# Side-chain replacements in a minibinder against a Demequina fumarylacetoacetate hydrolase family protein

Target sequence: MKDITGPVGDYPIVFLKPNTAVVGPDDPIVLPAYSQDVQMEAELAIVIGRMCKDVLPEHAEQYIYGYTCANDVTARDVQRLEGQWFRGKAFDTSLPIGPWIETELDTEDGRITGSVNGTLVQDGNLKDMINGIHEAVAIASEVTTLLPGDLILTGTPAGVTTLQHGDIVEVEIEGLGTLRNPAIRR

Starting binder, 93 residues: GGAPGGFPIEIVVNLPGYAELVRQRYIDNGDYDPDSPIFRLFDRSLDRLQELYAELLEDDDPDNARRFFKELWRLLKIIAKLRRRFDDDDDDD

The two are predicted to dock like this:
């Protein structure tokens, strides 16, 4: 995946994952029949707590309720082919979240990992996010009004890995616990 | 891809609205039973969430946010129980 988010003056892609993509802990990720390359993406999710629009980064903190783990599941093959990311990212079960919302998380330094069947495949740190948390809120709120309960995903470390039927996928963020979901193909 | 934090910014909206779609799905597929304990729990939680959401939009006091998110998370757990009970073919492996 090419890095398309950059410094001030670049226009990062902003994408809407529909609420129908969301599943909770232990719910299956259903690998869609149209993809042979469905990959996990371990991410920190920002949970918006207050209505906001056009928020400056230095004002963003007051609009954040807390954080949770997210798995930004992506059908990479179709994402790459189509240039539009809806089929690649918006399918049912493509956004596991949880296990809880943490309001007291240290977001300046914290390990974030992804594992498949107990094998570590992603191992990063929150300090390495290209868009900082407050910058992500600012960018998203420039595009659309944010409401309580909205989520903003912040990007994933290296090591995104293809999932197979029967895999157990885990996303862990230090201080937040572990989000665990099985992958299945029907 | 592959660079840390290099992916686009993605937004998910209207989680309360998703819970209403969940109810309609179980109505449409014939599993919904408003007299069963699990669907009573779901319906009460959804009604409470909608009331808390309306209150939070009018008054964003931290206590209102806490009540809303506690109920939201409770409802997501109830939805997970519904999926395990009625969508159990995901446990066939």
């Amino acid at each position: 995946m090419k890095d398309i988010t950059g410094p001030v003056g670049d226009y990062p892609i902003v994408f809407l994952k529909p609420n129908t993509a969301v599943v909770g802990p232990d719910d299956p990720i259903v690998l869609p029949a149209y993809s042979q390359d469905v990959q996990m993406e371990a991410e920190l999710a920002i949970v918006i707590g207050r209505m906001c629009k056009d928020v400056l980064p230095e004002h963003a903190e007051q609009y954040i309720y807390g954080y949770t783990c997210a798995n930004d599941v992506t059908a990479r093959d179709v994402q790459r082919l189509e240039g539009q990311w809806f089929r690649g990212k918006a399918f049912d079960t493509s956004l596991p979240i949880g296990p809880w919302i943490e309001t007291e998380l240290d977001t300046e330094d914290g390990r974030i990992t992804g594992s498949v069947n107990g094998t570590l495949v992603q191992d990063g740190n929150l300090k390495d996010m290209i868009n900082g948390i407050h910058e992500a809120v600012a960018i998203a709120s420039e595009v659309t009004t944010l409401l309580p309960g909205d989520l903003i995903l912040t990007g994933t470390p290296a090591g995104v890995t293809t999932l197979q039927h029967g895999d157990i996928v885990e996303v862990e963020i230090e201080g937040l616990g572990t989000l665990r979901n099985p992958a299945i193909r029907r | 891809g592959g660079a840390p934090g290099g992916f686009p910014i993605e937004i998910v909206v209207n989680l309360p609205g998703y819970a209403e779609l969940v109810r309609q799905r179980y109505i449409d597929n014939g599993d919904y039973d408003p007299d069963s304990p699990i669907f009573r729990l779901f319906d009460r939680s959804l009604d409470r969430l909608q009331e808390l959401y309306a209150e939070l939009l009018e008054d964003d006091d931290p206590d209102n946010a806490r009540r809303f998110f506690k109920e939201l998370w409770r409802l997501l757990k109830i939805i997970a129980k519904l999926r395990r009970r009625f969508d159990d073919d995901d446990d066939d492996d």

The site on the target, a fumarylacetoacetate hydrolase family protein from Demequina, combined strands, loops and helices. Binder residues 9–12 formed a strand that hydrogen-bonded to the backbones of target Ile13, Phe15, Lys17, Leu151 and Leu153. The binder's first helix lay beside target Asn19, Thr20 and Val22, its second against target Pro148, and its third across target Tyr65 and Ile97–Ile101.

All structures were computed, and every outcome is a prediction from a modelled interface rather than a measurement. Each mutant was compared with the parent sequence, the best design up to that point. Residues belong to the binder unless marked as the target's.

## Val12Met and Phe69Ile

Val12Met with Phe69Ile yielded a far looser predicted binder, and the parent was kept. Val12 had fitted against target Lys17, Asn19, Leu95 and Leu151, while Phe69 had covered target Val47, Tyr65, Ile101 and Pro148. The mutant could not be placed reliably on the target. Longer methionine may have crowded the strand, or isoleucine may have underfilled the ring's site.

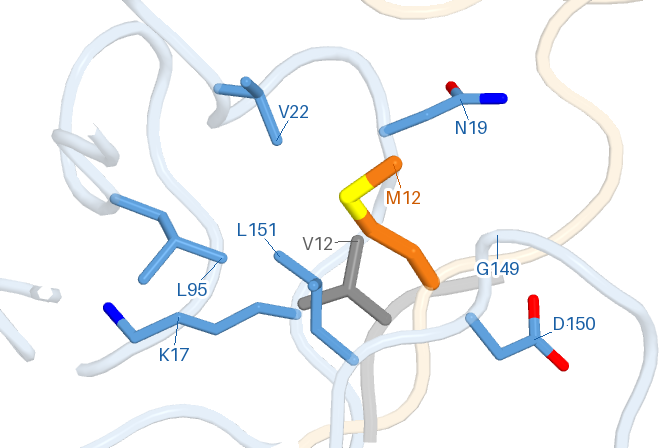
Val12Met, with the old side chain in gray, the new in orange, and target residues including Asn19, Leu95 and Leu151 in blue. Throughout, dashed lines are the polar contacts of just the one model drawn; the discussion ignores those that don't recur across predictions.

## Phe7Met and Asp90Ser

For Phe7Met with Asp90Ser, the prediction was no difference, and neither was retained. Phe7 had only grazed target Gly155 and Thr156, and methionine made similarly faint contacts nearby. Ser90 lost the contact with target Pro28. Both loop positions appeared to contribute little.

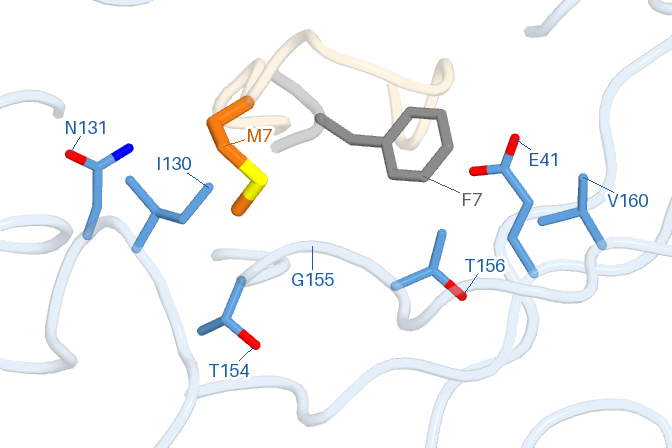
Phe7Met near target Ile130, Asn131 and Gly155.

## Phe68Val and Asp90Phe

Under Phe68Val and Asp90Phe, predicted affinity stayed about level, so the parent stood. The smaller Val68 no longer reached target Pro148, whereas Phe90 lay against target Asp27 as well as Pro28. Tyr53 gained a hydrogen bond to the target Pro148 backbone. These changes were either minor or offset one another.

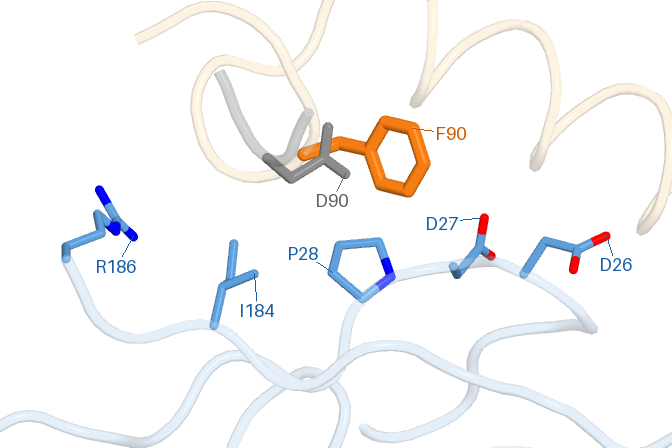
Asp90Phe beside target Asp27 and Pro28.

## Glu10Ile and Val13Lys

Glu10Ile with Val13Lys was predicted to benefit binding, and this mutant became the parent sequence. Glu10 had formed a salt bridge with target Lys89, but sat close to the like charges of target Glu43 and Asp72. Isoleucine, a branched residue suited to strands, gave up both the bridge and the repulsion while packing against target Phe15, Lys17, Lys89 and Leu153.

Lys13 kept valine's contacts with target Leu16 and Asp150, adding a salt bridge to the latter and a hydrogen bond to the target Thr145 backbone. Either replacement could plausibly have supplied the gain.

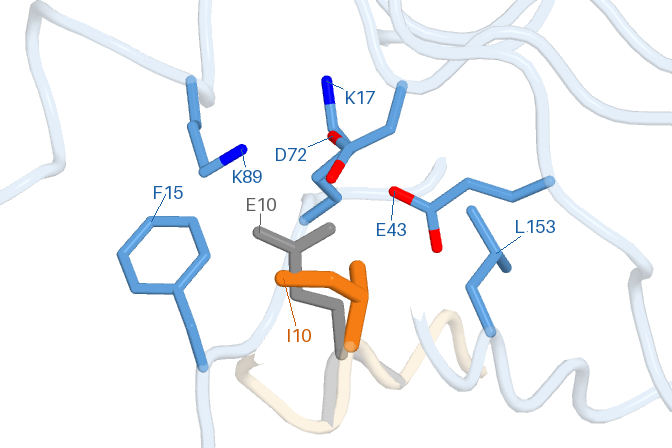
Glu10Ile among target Phe15, Glu43, Asp72, Lys89 and Leu153.

## Gly2Ser and Phe7Pro

Modelled binding after Gly2Ser and Phe7Pro was on par with the parent's, and both were dropped. Ser2 lost glycine's fleeting contacts. Proline, which has no amide hydrogen, still touched target Gly155 but lacked the contact with target Ile130 and the backbone hydrogen bond to target Asn131 that Phe7 now made. That bond seemed dispensable.

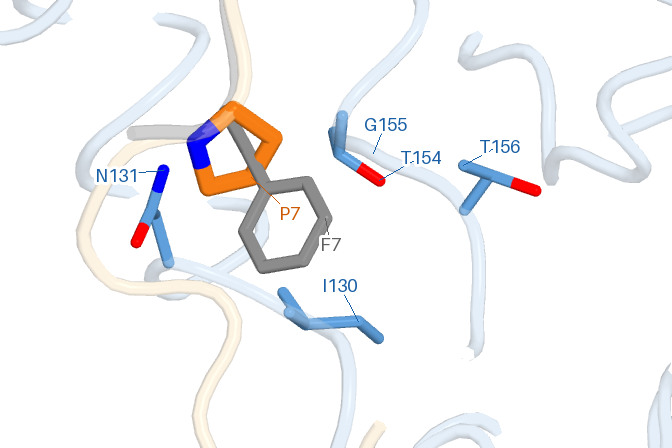
Phe7Pro near target Ile130, Asn131 and Gly155.

## Lys13Val and Leu15Ile

Lys13Val with Leu15Ile gave a looser predicted binder and was set aside. Restoring valine removed the salt bridge to target Asp150 and the hydrogen bond to target Thr145. Ile15 lost leucine's contact with target Val22, and Val12 stopped packing against target Leu151. The result was consistent with a useful lysine, although isoleucine's poorer fit to a helix may also have mattered.

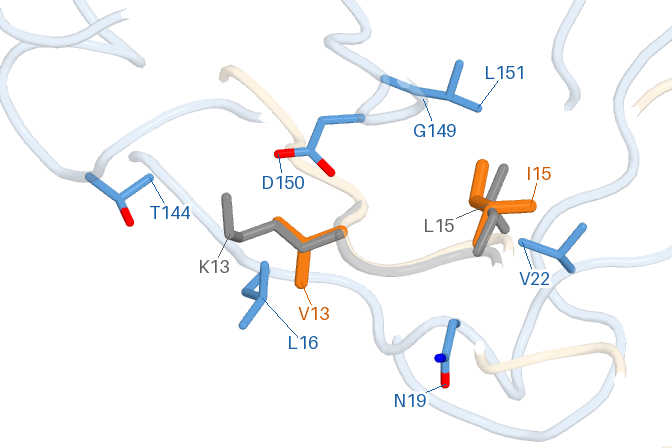
Lys13Val and Leu15Ile with target Leu16, Val22, Asp150 and Leu151.

## Ala3Val and Trp73Phe

The computed verdict on Ala3Val with Trp73Phe was no difference, leaving the parent in place. Position 3 made no lasting contact either way. Phe73 covered target Ile97–Ile101 as tryptophan had, but lacked the ring NH to bond with the target Pro99 backbone. Leu76 newly touched target Ile97, perhaps compensating.

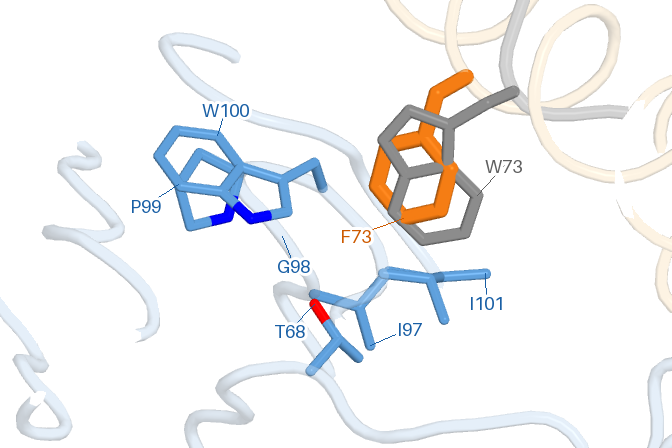
Trp73Phe against target Ile97, Pro99, Trp100 and Ile101.

## Ile10Leu and Phe69Pro

Under Ile10Leu and Phe69Pro, predicted affinity fell steeply, and the mutant was discarded. No dependable binding arrangement emerged to compare with Ile10's packing on target Phe15 and Leu153, or Phe69's on target Val47, Tyr65 and Ile101. Proline removed the aromatic ring and probably disrupted the third helix. Leucine, less suited to strands than isoleucine, could not be excluded as a cause.

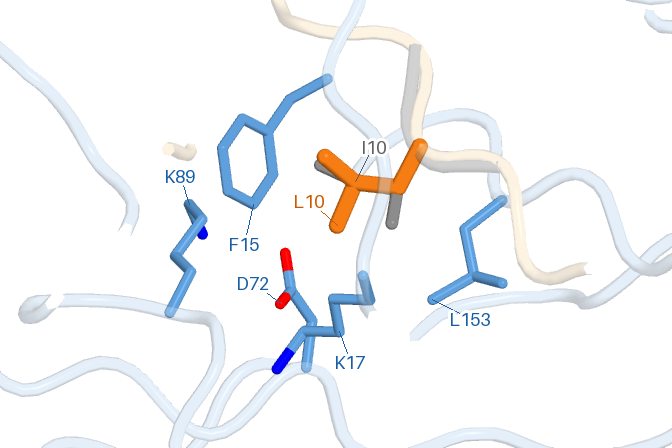
Ile10Leu near target Phe15, Lys17, Lys89 and Leu153.

## Gly2Ser and Trp73Phe

Gly2Ser with Trp73Phe was predicted to be neutral and was not carried forward. Ser2 made no persistent contact. Phe73 again preserved the packing on target Ile97–Ile101 without the hydrogen bond, and Leu76 again reached target Ile97. The repeat suggested that aromatic coverage mattered more here than the bond.

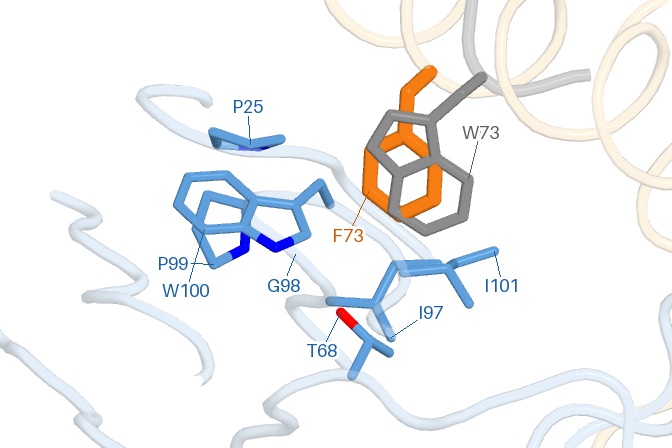
Trp73Phe beside target Ile97, Gly98, Pro99 and Trp100.

## Lys13Arg and Tyr18Phe

Computed binding after Lys13Arg and Tyr18Phe was far worse than that of the parent, which was kept. Arginine retained the links to target Asp150 and Thr145 but lost the packing on target Leu16. Phe18 contacted target Val22 instead of target Asn19 and Thr20, and Asn14 lost its backbone hydrogen bond to target Asp150. These chemically conservative replacements may have shifted the turn between strand and helix, though the contacts only partly explained so large a drop.

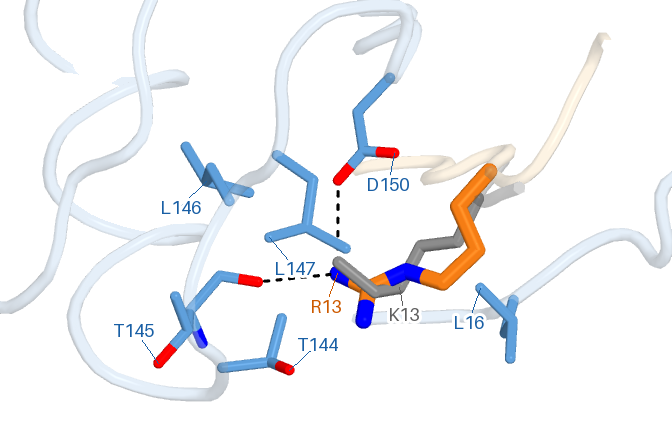
Lys13Arg with target Leu16, Thr145 and Asp150.

## Gly2Ser and Leu21Asp

Gly2Ser with Leu21Asp yielded a tighter predicted binder, which became the parent sequence. Ser2 again had no stable contact. Leu21 had not engaged the target, and aspartate only brushed target Asn19 and Thr20, so the contacts did not explain the gain. Gly2Ser had appeared in two neutral mutants, which pointed toward Asp21 without isolating it.

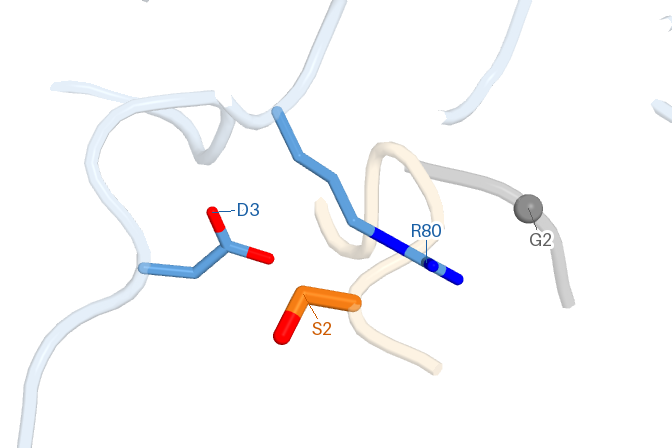
Gly2Ser, with the old binder superimposed on the new pose and target Asp3 and Arg80 drawn.

## Arg25Gln and Asp92Ser

For Arg25Gln with Asp92Ser, the predicted result was no difference, and the parent remained. Each replacement removed a charge, one in the first helix and one in the tail, at a position that had no sustained target contact before or after.

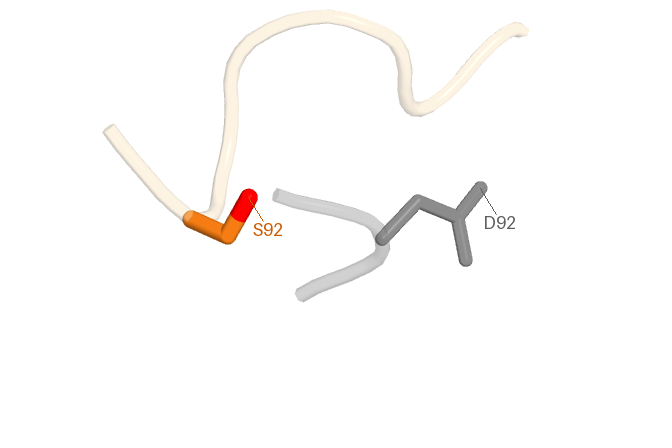
Asp92Ser, with the old binder superimposed on the new pose and no target residue close enough to draw.

## Tyr18Leu and Tyr53Phe

Under Tyr18Leu and Tyr53Phe, predicted affinity rose, and the mutant became the parent sequence. Leu18 kept the contacts with target Asn19 and Thr20 that Phe18 had lost, so neither a ring nor a hydroxyl appeared necessary there. Phe53 stayed against target Pro148, while Leu15 lost its contact with target Leu151. Shedding two hydroxyls may have made burial easier, but no new contact accounted for the gain.

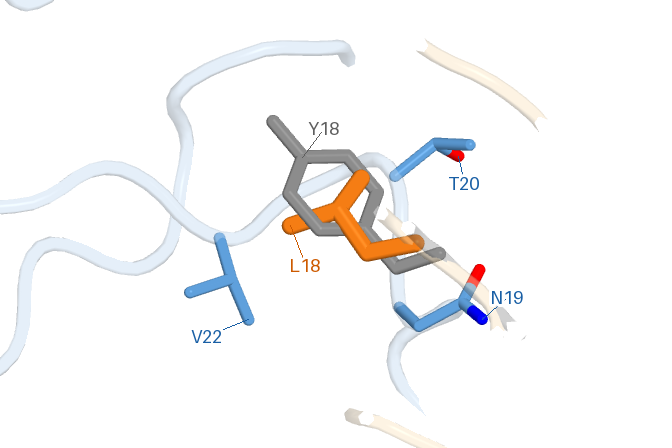
Tyr18Leu beside target Asn19, Thr20 and Val22.

## Pro8Ala and Phe68Trp

Pro8Ala with Phe68Trp was predicted to be detrimental, and neither was retained. Ala8 still touched target Ile13 and Trp85, but without proline's rigidity ahead of the strand. Trp68 reached target Gly149 as well as Pro148, while Phe69 lost its contact with the latter, possibly through crowding. New backbone hydrogen bonds from Gly1 and Ser2 to target Glu43 and Glu41 evidently did not compensate.

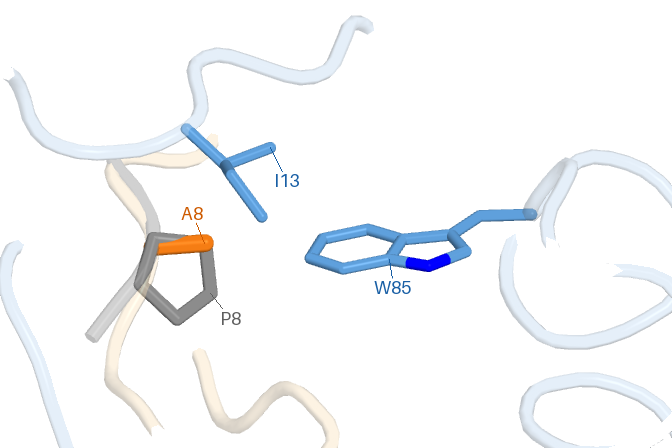
Pro8Ala against target Ile13 and Trp85.

## Pro4Asp and Arg25Gln

Predicted binding after Pro4Asp and Arg25Gln matched that of the parent, which was kept. Pro4 had made no lasting contact. Aspartate formed salt bridges with target Arg76 and Lys89, hydrogen-bonded to target Gln79 and touched target Trp85. It also approached the acidic target Glu41 and Asp72, whose repulsion may have cancelled those gains. Position 25 stayed off the interface.

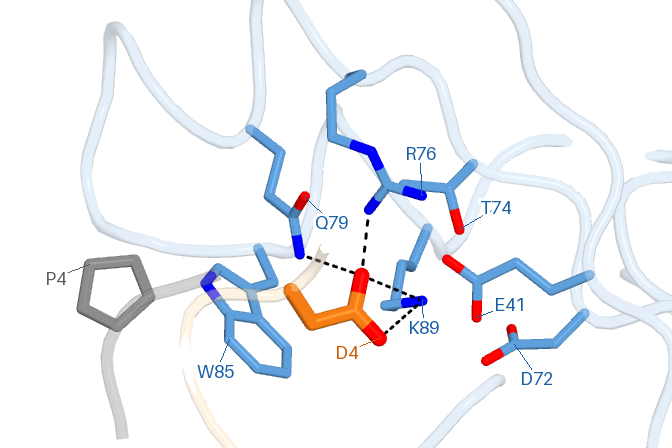
Pro4Asp among target Glu41, Asp72, Arg76 and Lys89, with the old binder superimposed on the new pose.

## The resulting design

The best design carried Gly2Ser, Glu10Ile, Val13Lys, Tyr18Leu, Leu21Asp and Tyr53Phe. It was predicted to bind far better than the starting binder, with a confidently modelled interface.

Final binder: GSAPGGFPIIIVKNLPGLAEDVRQRYIDNGDYDPDSPIFRLFDRSLDRLQELFAELLEDDDPDNARRFFKELWRLLKIIAKLRRRFDDDDDDD

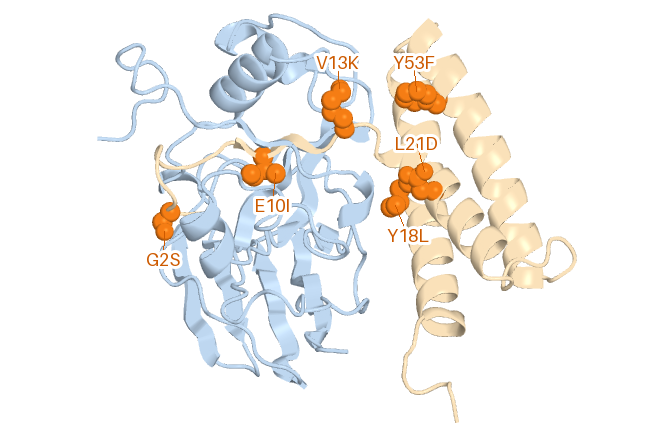
The whole final complex, with the target in pale blue, the binder in pale orange and side chains differing from the start as orange spheres.

## What the predictions favor

The predictions favored a strand of branched hydrophobic residues, Ile9, Ile10, Ile11 and Val12, paired with the target backbone and preceded by Pro8. Position 10 appeared to suit an uncharged side chain near target Glu43 and Asp72, and position 13 a lysine reaching target Asp150 and Thr145. The preferred first helix carried Leu15 against target Val22, with Leu18 and Asp21 by target Asn19 and Thr20.

On the other helices, the best model surrounded target Pro148 with Phe53, Leu56, Leu57, Phe68 and Phe69. Position 73 accepted either tryptophan or phenylalanine over target Ile97–Ile101. Asp60, Arg83 and Asp89 paired with target Arg50, Asp27 and Arg186, although their contributions were untested.

Because replacements came in pairs, individual blame remained uncertain. The predictions argued most strongly against replacing Phe69 together with a strand residue, and against Arg13 with Phe18. Val13 with Ile15, and Ala8 with Trp68, were also disfavored. The replacements tried at positions 3, 4, 7, 25, 90 and 92 offered no predicted benefit, even when they added salt bridges.